Engineer: The target is a Two component regulator three Y domain-containing protein, possibly just one domain of it, and the binder is a nanobody.

Target: MTNEVNWEAAYNDLKSQITFMMEDTRQLLVDNPVKLKINKIVVDKDETFSSLIVDASGDTMMYACYLYHQRSKKELVKTKYQYSNTFVFQLPKGKYFARLFVKNRMTGQKEIDTISFTV

Starting binder: QVQLQESGGGLVQPGGSLRLSCAASGFTFDNVALGWFRQAPGKEREFVAASFSGSDLTNYADSVKGRFTISTDNAKNTVYLQMNSLNSGDTAVYYCAAYRARLTRDGTVERYWYWGQGTQVTVSS

The two are predicted to dock like this:
Amino acid sequence: MTNEVNWEAAYNDLKSQITFMMEDTRQLLVDNPVKLKINKIVVDKDETFSSLIVDASGDTMMYACYLYHQRSKKELVKTKYQYSNTFVFQLPKGKYFARLFVKNRMTGQKEIDTISFTV
Amino acid sequence: QVQLQESGGGLVQPGGSLRLSCAASGFTFDNVALGWFRQAPGKEREFVAASFSGSDLTNYADSVKGRFTISTDNAKNTVYLQMNSLNSGDTAVYYCAAYRARLTRDGTVERYWYWGQGTQVTVSS
């Protein structure tokens, strides 16, 4: 008779349980997602910097920003996705527009909105 | 506690080059704008260069475009300003700065500036 722990079997059991829990959690998120929504985009202007701040609702959100000159539509910046909802730029006086992207990192759902502003 | 410390200033001849460094502590470079400003005697502090972590965008004052380059080393938590083709108009105290803005839950924007102590750059024959 033995009470010794079979560490290989215990490890494999734990791995299986974690994998199963991860799959269950993923399915729950897919079945019951918080609605991804951009509520507003705030433009805040300091003497030096302009800030675009995305107020969004959702889970596991990531943000990106494409910035353009308004008249020429020249692309000035195309950011990668980031966890911060804030984009800070030093911009000359002029008219601009931006496309703001929000995505759910887990599901890939995306929402896009635009804003025009003057510096 | 956020701290920025500049170094690399000094005396340089016209046409020369100098590299400024700014070591940061108490924060990481994610979600901030990083910049260099300068102030000559009797003048207001003026913008020189900025970089935003999270994009490749950099911006320069017109007076330094093509001569100055801002860069960062995230592993060393350091921002740099490479200054080439210096002239007497570049003489100033140079300040490293970090800036961020945050939207609060009540709808206001909080703005945060962090400044170094400055390093003197003098361009003279």

Where is the site?

Analyst: It spans several strands and adjoining loops. All structures and binding changes here are predictions, not measurements. Numbering is sequential along each chain, rather than an antibody scheme. Mutations are always in the binder, and the residues they contact are the target's.

Engineer: In CDR2, Phe52 rests on the target's Phe87 and Val88. Is binding impaired by Phe52Asn?

Analyst: Not at all; predicted binding is enhanced, making this the running best. Asn52 lies against Phe89 and hydrogen-bonds to the Gln90 backbone. A small amide may suit this exposed backbone better than a ring.

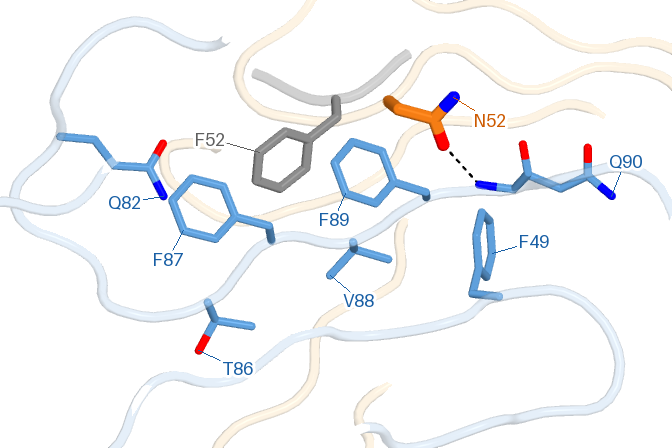
Phe52Asn near target Phe87 to Gln90, with the old side chain gray, the new one orange and target residues blue. Dashes in these pictures mark polar contacts in a single prediction; the text goes by what most predictions agree on, which may be fewer bonds.

Engineer: Gly54 only grazes Thr79, Lys80 and Gln82. Does Gly54Asn represent an improvement?

Analyst: No; predicted binding is neither better nor worse, so glycine stays. Asn54 hydrogen-bonds to Gln82, perhaps merely replacing bonds to water.

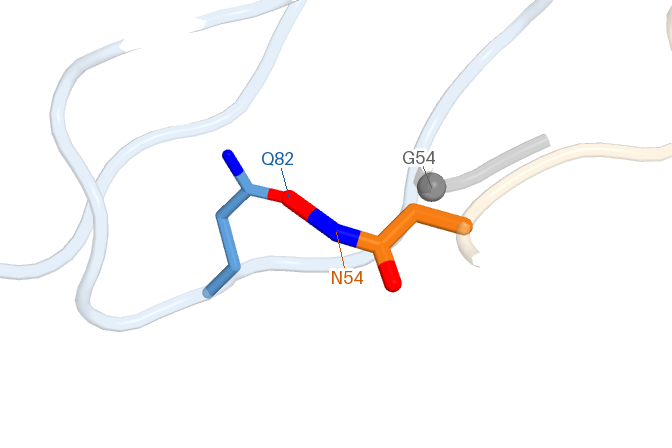
Gly54Asn beside target Gln82.

Engineer: Asn59 sits against Gln90 and hydrogen-bonds to its backbone. Tell me plainly whether Asn59His helps or harms.

Analyst: It harms predicted binding and is dropped. His59 touches Phe89 and Gln90 without that bond, while binder Ala33 and Ala50 lose contacts. The ring may disturb the surrounding fit.

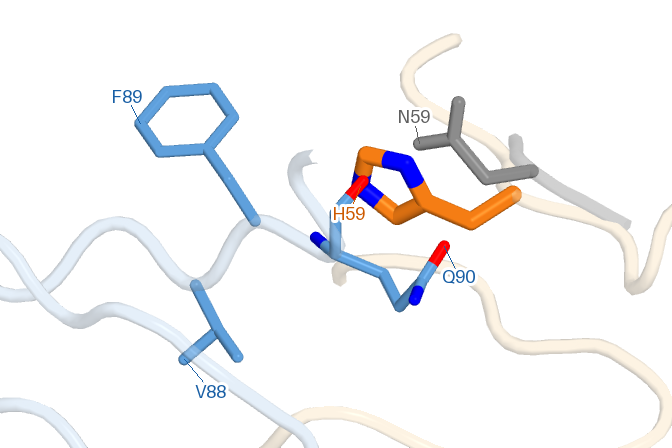
Asn59His near target Phe89 and Gln90, with the old binder laid onto the new pose.

Engineer: Asn52 and Asn59 both bond to the Gln90 backbone. After Asn52Arg with Asn59Tyr, how well does the nanobody bind?

Analyst: Probably far less well, so both asparagines stay. No reliable pose emerges. Two larger side chains could crowd the interface, but neither can be blamed individually.

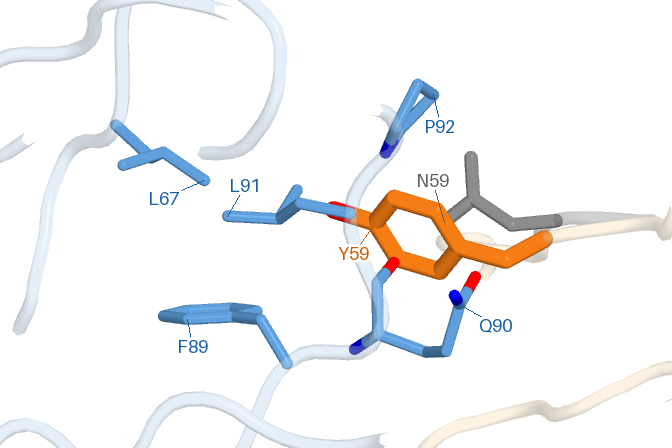
Asn59Tyr near target Phe89 to Pro92, with the variant laid onto the earlier pose.

Engineer: In CDR3, Ala101 lightly brushes Ser51 and Thr86. Does Ala101Gln impair binding?

Analyst: Yes, severely in the prediction, and it is discarded. Gln101 hydrogen-bonds to Asp44 and Ser51 and meets Ile53, but the pose shifts, costing contacts at binder Ala33, Ala50 and Tyr99. Fitting the longer side chain probably displaces its neighbours.

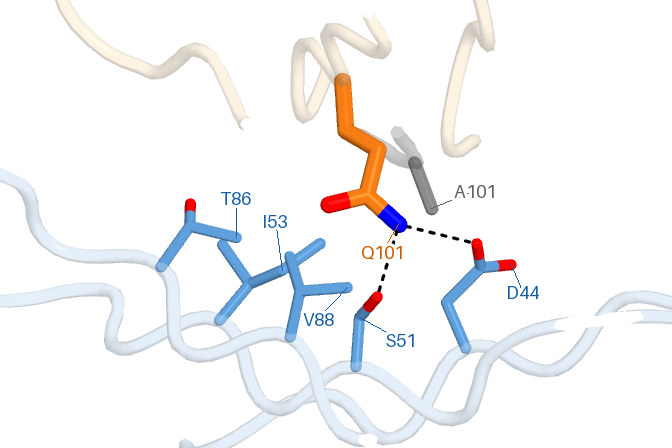
Ala101Gln among target Asp44, Ser51, Ile53 and Thr86.

Engineer: Leu57 touches Val77 and Phe89, and Asn59 holds Gln90. Is Leu57Trp with Asn59Thr an improvement?

Analyst: Yes, a predicted improvement, and the new running best. Trp57 spreads across Leu67, Leu76, Val77, Phe89 and Leu91, Thr59 hydrogen-bonds to Gln90, and binder Ser53 engages Phe87 and Val88. Covering that hydrophobic patch plausibly helps, though this variant cannot separate the mutations.

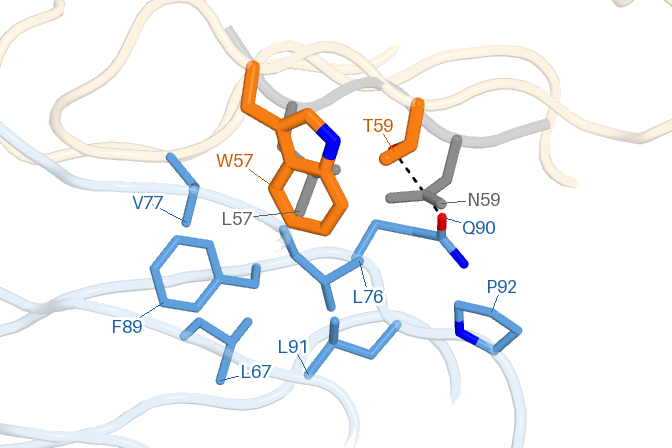
Leu57Trp and Asn59Thr against target Leu76, Val77, Phe89, Gln90 and Leu91.

Engineer: Gly54 now shares a backbone hydrogen bond with Lys80. Does Gly54Asp help or harm?

Analyst: Neither, really, by prediction, so it isn't kept. Asp54 only skims Gln82. Binder Asp56 and Trp57 gain contacts while Asn52 and Ser53 lose some, which may balance out.

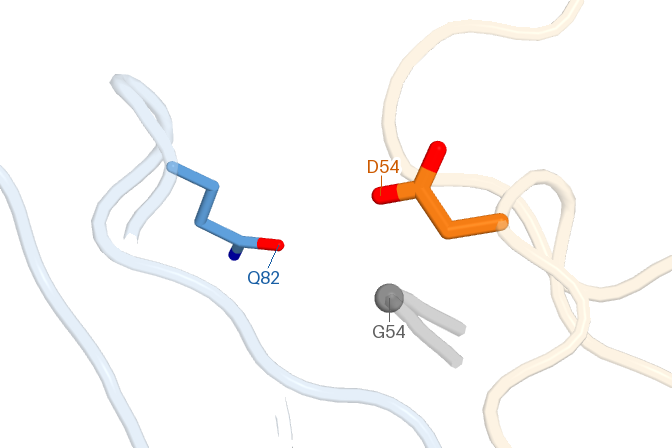
Gly54Asp beside target Gln82, with the old binder laid onto the new pose.

Engineer: Tyr99 in CDR3 lies against Asp46, Phe49 and Val88. How is binding after Tyr99Asp?

Analyst: Probably far weaker, with no dependable pose, so tyrosine stays. Aspartate likely gives up the ring's hydrophobic packing and brings negative charge near the target's Asp44 and Asp46.

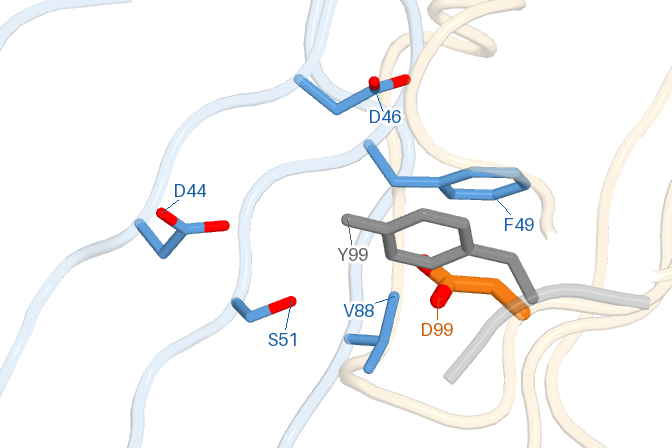
Tyr99Asp near target Asp44, Asp46, Phe49 and Val88, with the variant laid onto the earlier pose.

Engineer: Asn31 in CDR1 scarcely reaches Ser84. Is binding impaired by Asn31Gly?

Analyst: No, it's predicted to be enhanced, and this becomes the running best. Gly31 makes only glancing contacts, but binder Asp30 now hydrogen-bonds to the backbones of Tyr83 and Ser84. Glycine may let the loop settle closer, outweighing contacts lost at binder Phe37, Asn52 and Ser53.

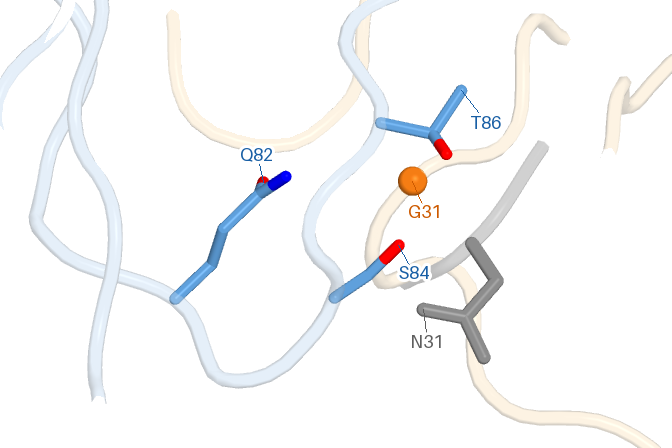
Asn31Gly near target Gln82, Ser84 and Thr86.

Engineer: Thr59 touches and hydrogen-bonds to Gln90. Does reverting it with Thr59Asn improve things?

Analyst: No; computed binding is level, and threonine stays. Asn59 also bonds to Gln90 and reaches Pro92. Their equivalence suggests that Trp57 supplied the earlier paired gain.

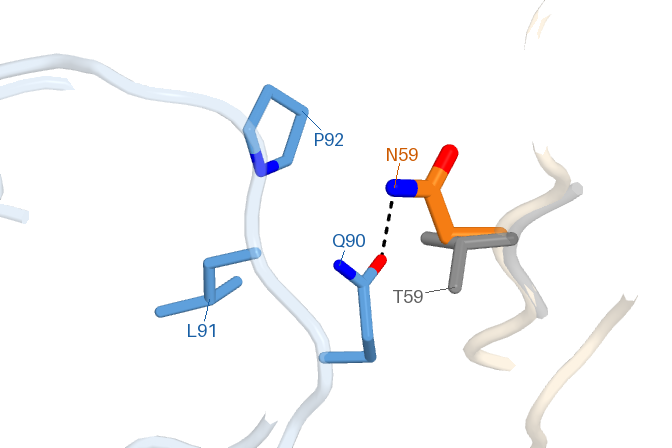
Thr59Asn beside target Gln90 and Pro92.

Engineer: Does Thr59Gly, removing that side chain from Gln90, help or harm?

Analyst: Neither, in the prediction, so the running best stands. Gly59 hardly meets Gln90, so the bond seems dispensable. Histidine's earlier trouble was therefore more likely bulk than a missing bond.

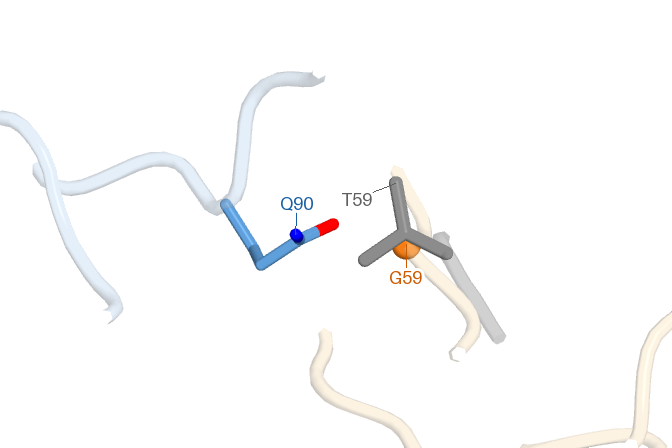
Thr59Gly beside target Gln90.

Engineer: Ala50 in CDR2 rests on Phe49. How well does Ala50Ser bind?

Analyst: Probably about as well as before, and alanine stays. Ser50 keeps that contact, its hydroxyl apparently fitting without finding a useful partner.

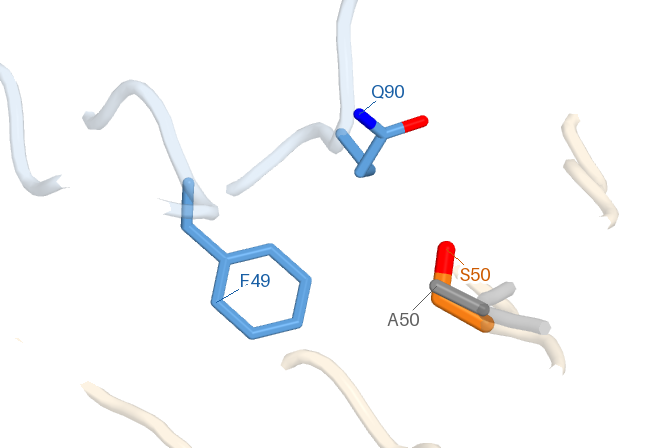
Ala50Ser near target Phe49 and Gln90.

Engineer: Gly31 skims Gln82, Ser84, Thr86 and Val88, while Leu103 in CDR3 covers Val42 and Ile53. Does Gly31Asn with Leu103Val impair binding?

Analyst: Yes, greatly by prediction, so neither is kept. Asn31 just brushes Ser84, and binder Asp30 loses its hold there. Val103 retains both partners, but binder Val109 leaves Ile53. Undoing the glycine probably explains part of the drop, and the shorter valine may add to it.

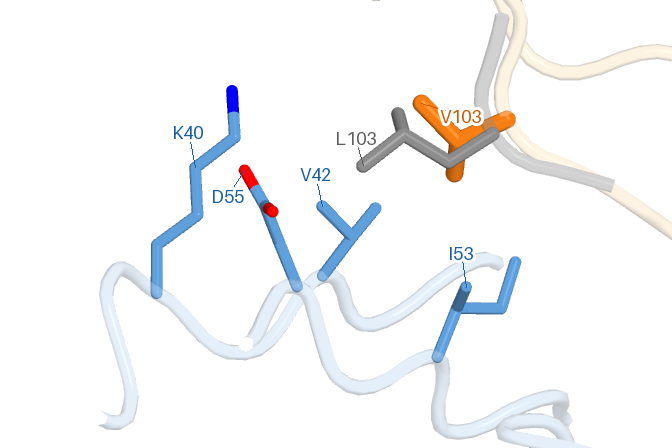
Leu103Val near target Val42 and Ile53.

Engineer: Ser55 touches Thr79, and Tyr99 sits on Asp46, Phe49 and Val88. Is Ser55His with Tyr99Trp an improvement?

Analyst: No, a large predicted regression, and both are dropped. Trp99 keeps those partners, adds Ser51 and hydrogen-bonds to Asp46. His55 finds no stable contact, and binder Asn52 loses Val88 and Phe89. Either larger ring could be unsettling CDR2.

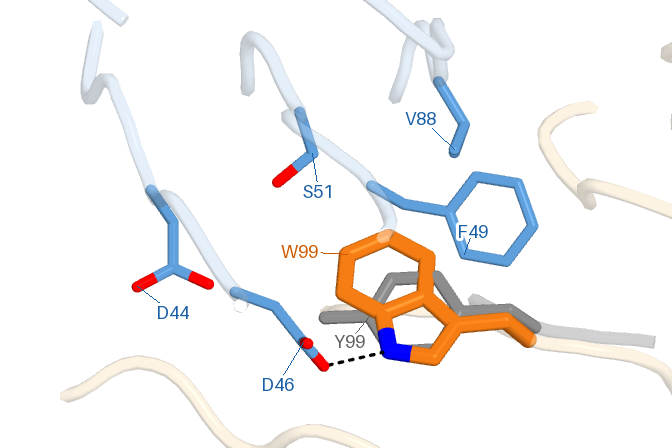
Tyr99Trp among target Asp46, Phe49, Ser51 and Val88.

Engineer: Leu103 still covers Val42 and Ile53. Tell me whether Leu103Met helps or harms.

Analyst: Neither, as modelled, so leucine stays. Met103 keeps both contacts and extends to Lys40 and Asp55, charged residues that probably offer a hydrophobic chain little.

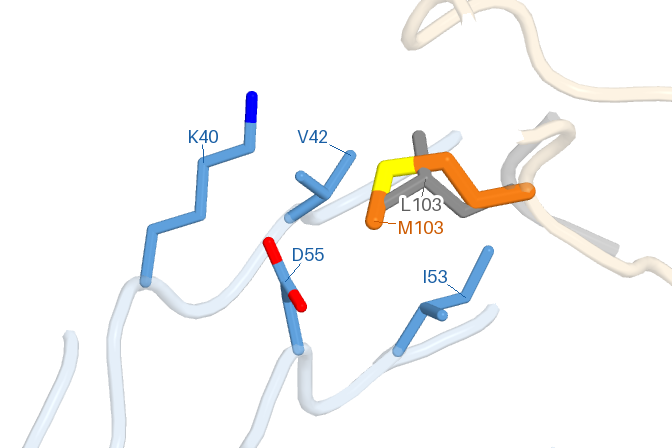
Leu103Met among target Lys40, Val42, Ile53 and Asp55.

Engineer: Gly54 retains its backbone bond to Lys80. After Gly54Ala, how is binding?

Analyst: Probably much the same, and glycine remains. Ala54 preserves the bond and touches Thr79. As with asparagine and aspartate, the side chain seems to matter little.

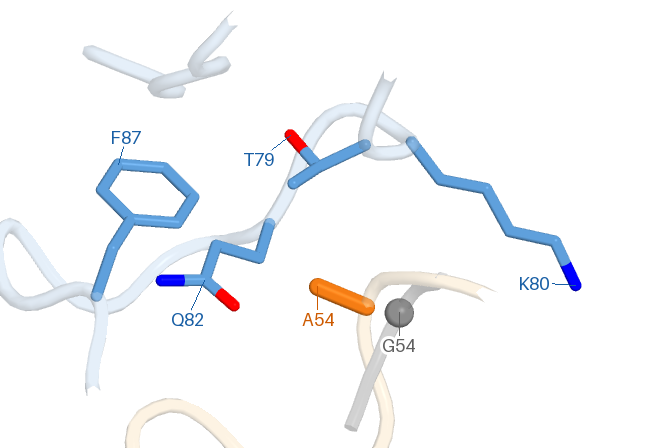
Gly54Ala near target Thr79 and Lys80.

Engineer: Which design is best overall?

Analyst: The one carrying Asn31Gly, Phe52Asn, Leu57Trp and Asn59Thr. Its predicted binding is far better than the starting design's, with a confidently modelled interface.

Final binder: QVQLQESGGGLVQPGGSLRLSCAASGFTFDGVALGWFRQAPGKEREFVAASNSGSDWTTYADSVKGRFTISTDNAKNTVYLQMNSLNSGDTAVYYCAAYRARLTRDGTVERYWYWGQGTQVTVSS

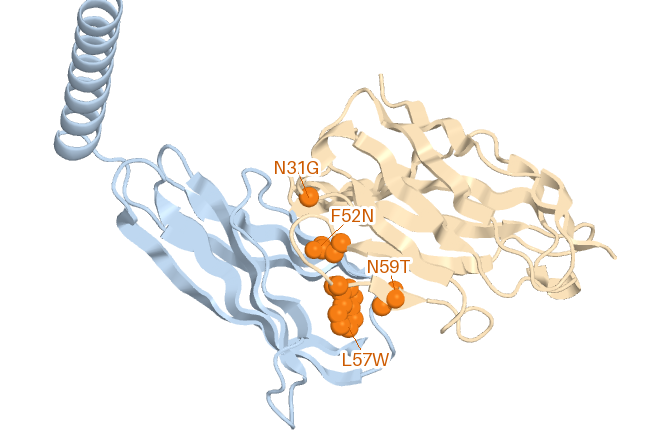
The final complex, with the target pale blue, the binder pale orange and side chains that differ from the start as orange spheres.

Engineer: What does this target want from a binder?

Analyst: The predictions favor hydrophobic cover on three patches: binder Trp57 on target Leu76, Val77, Phe89 and Leu91; Tyr99 on Phe49 and Val88; and leucine or methionine at 103 on Val42 and Ile53. They also favor small residues near exposed target backbone: Asn52, finally bonded to Val88, and Gly31, which seems to let Asp30 engage Tyr83 and Ser84. Binder Arg111's salt bridge to Asp44 and Trp113's contact with Thr48 and Phe49 are present from start to finish, though untested.

Binder positions 50, 54 and 59 tolerate the small residues tried. The predictions disfavor histidine at 59, aspartate at 99, glutamine at 101, and enlarging 52 with 59 or 55 with 99. Extra hydrogen bonds seem a poor trade when the surrounding fit suffers.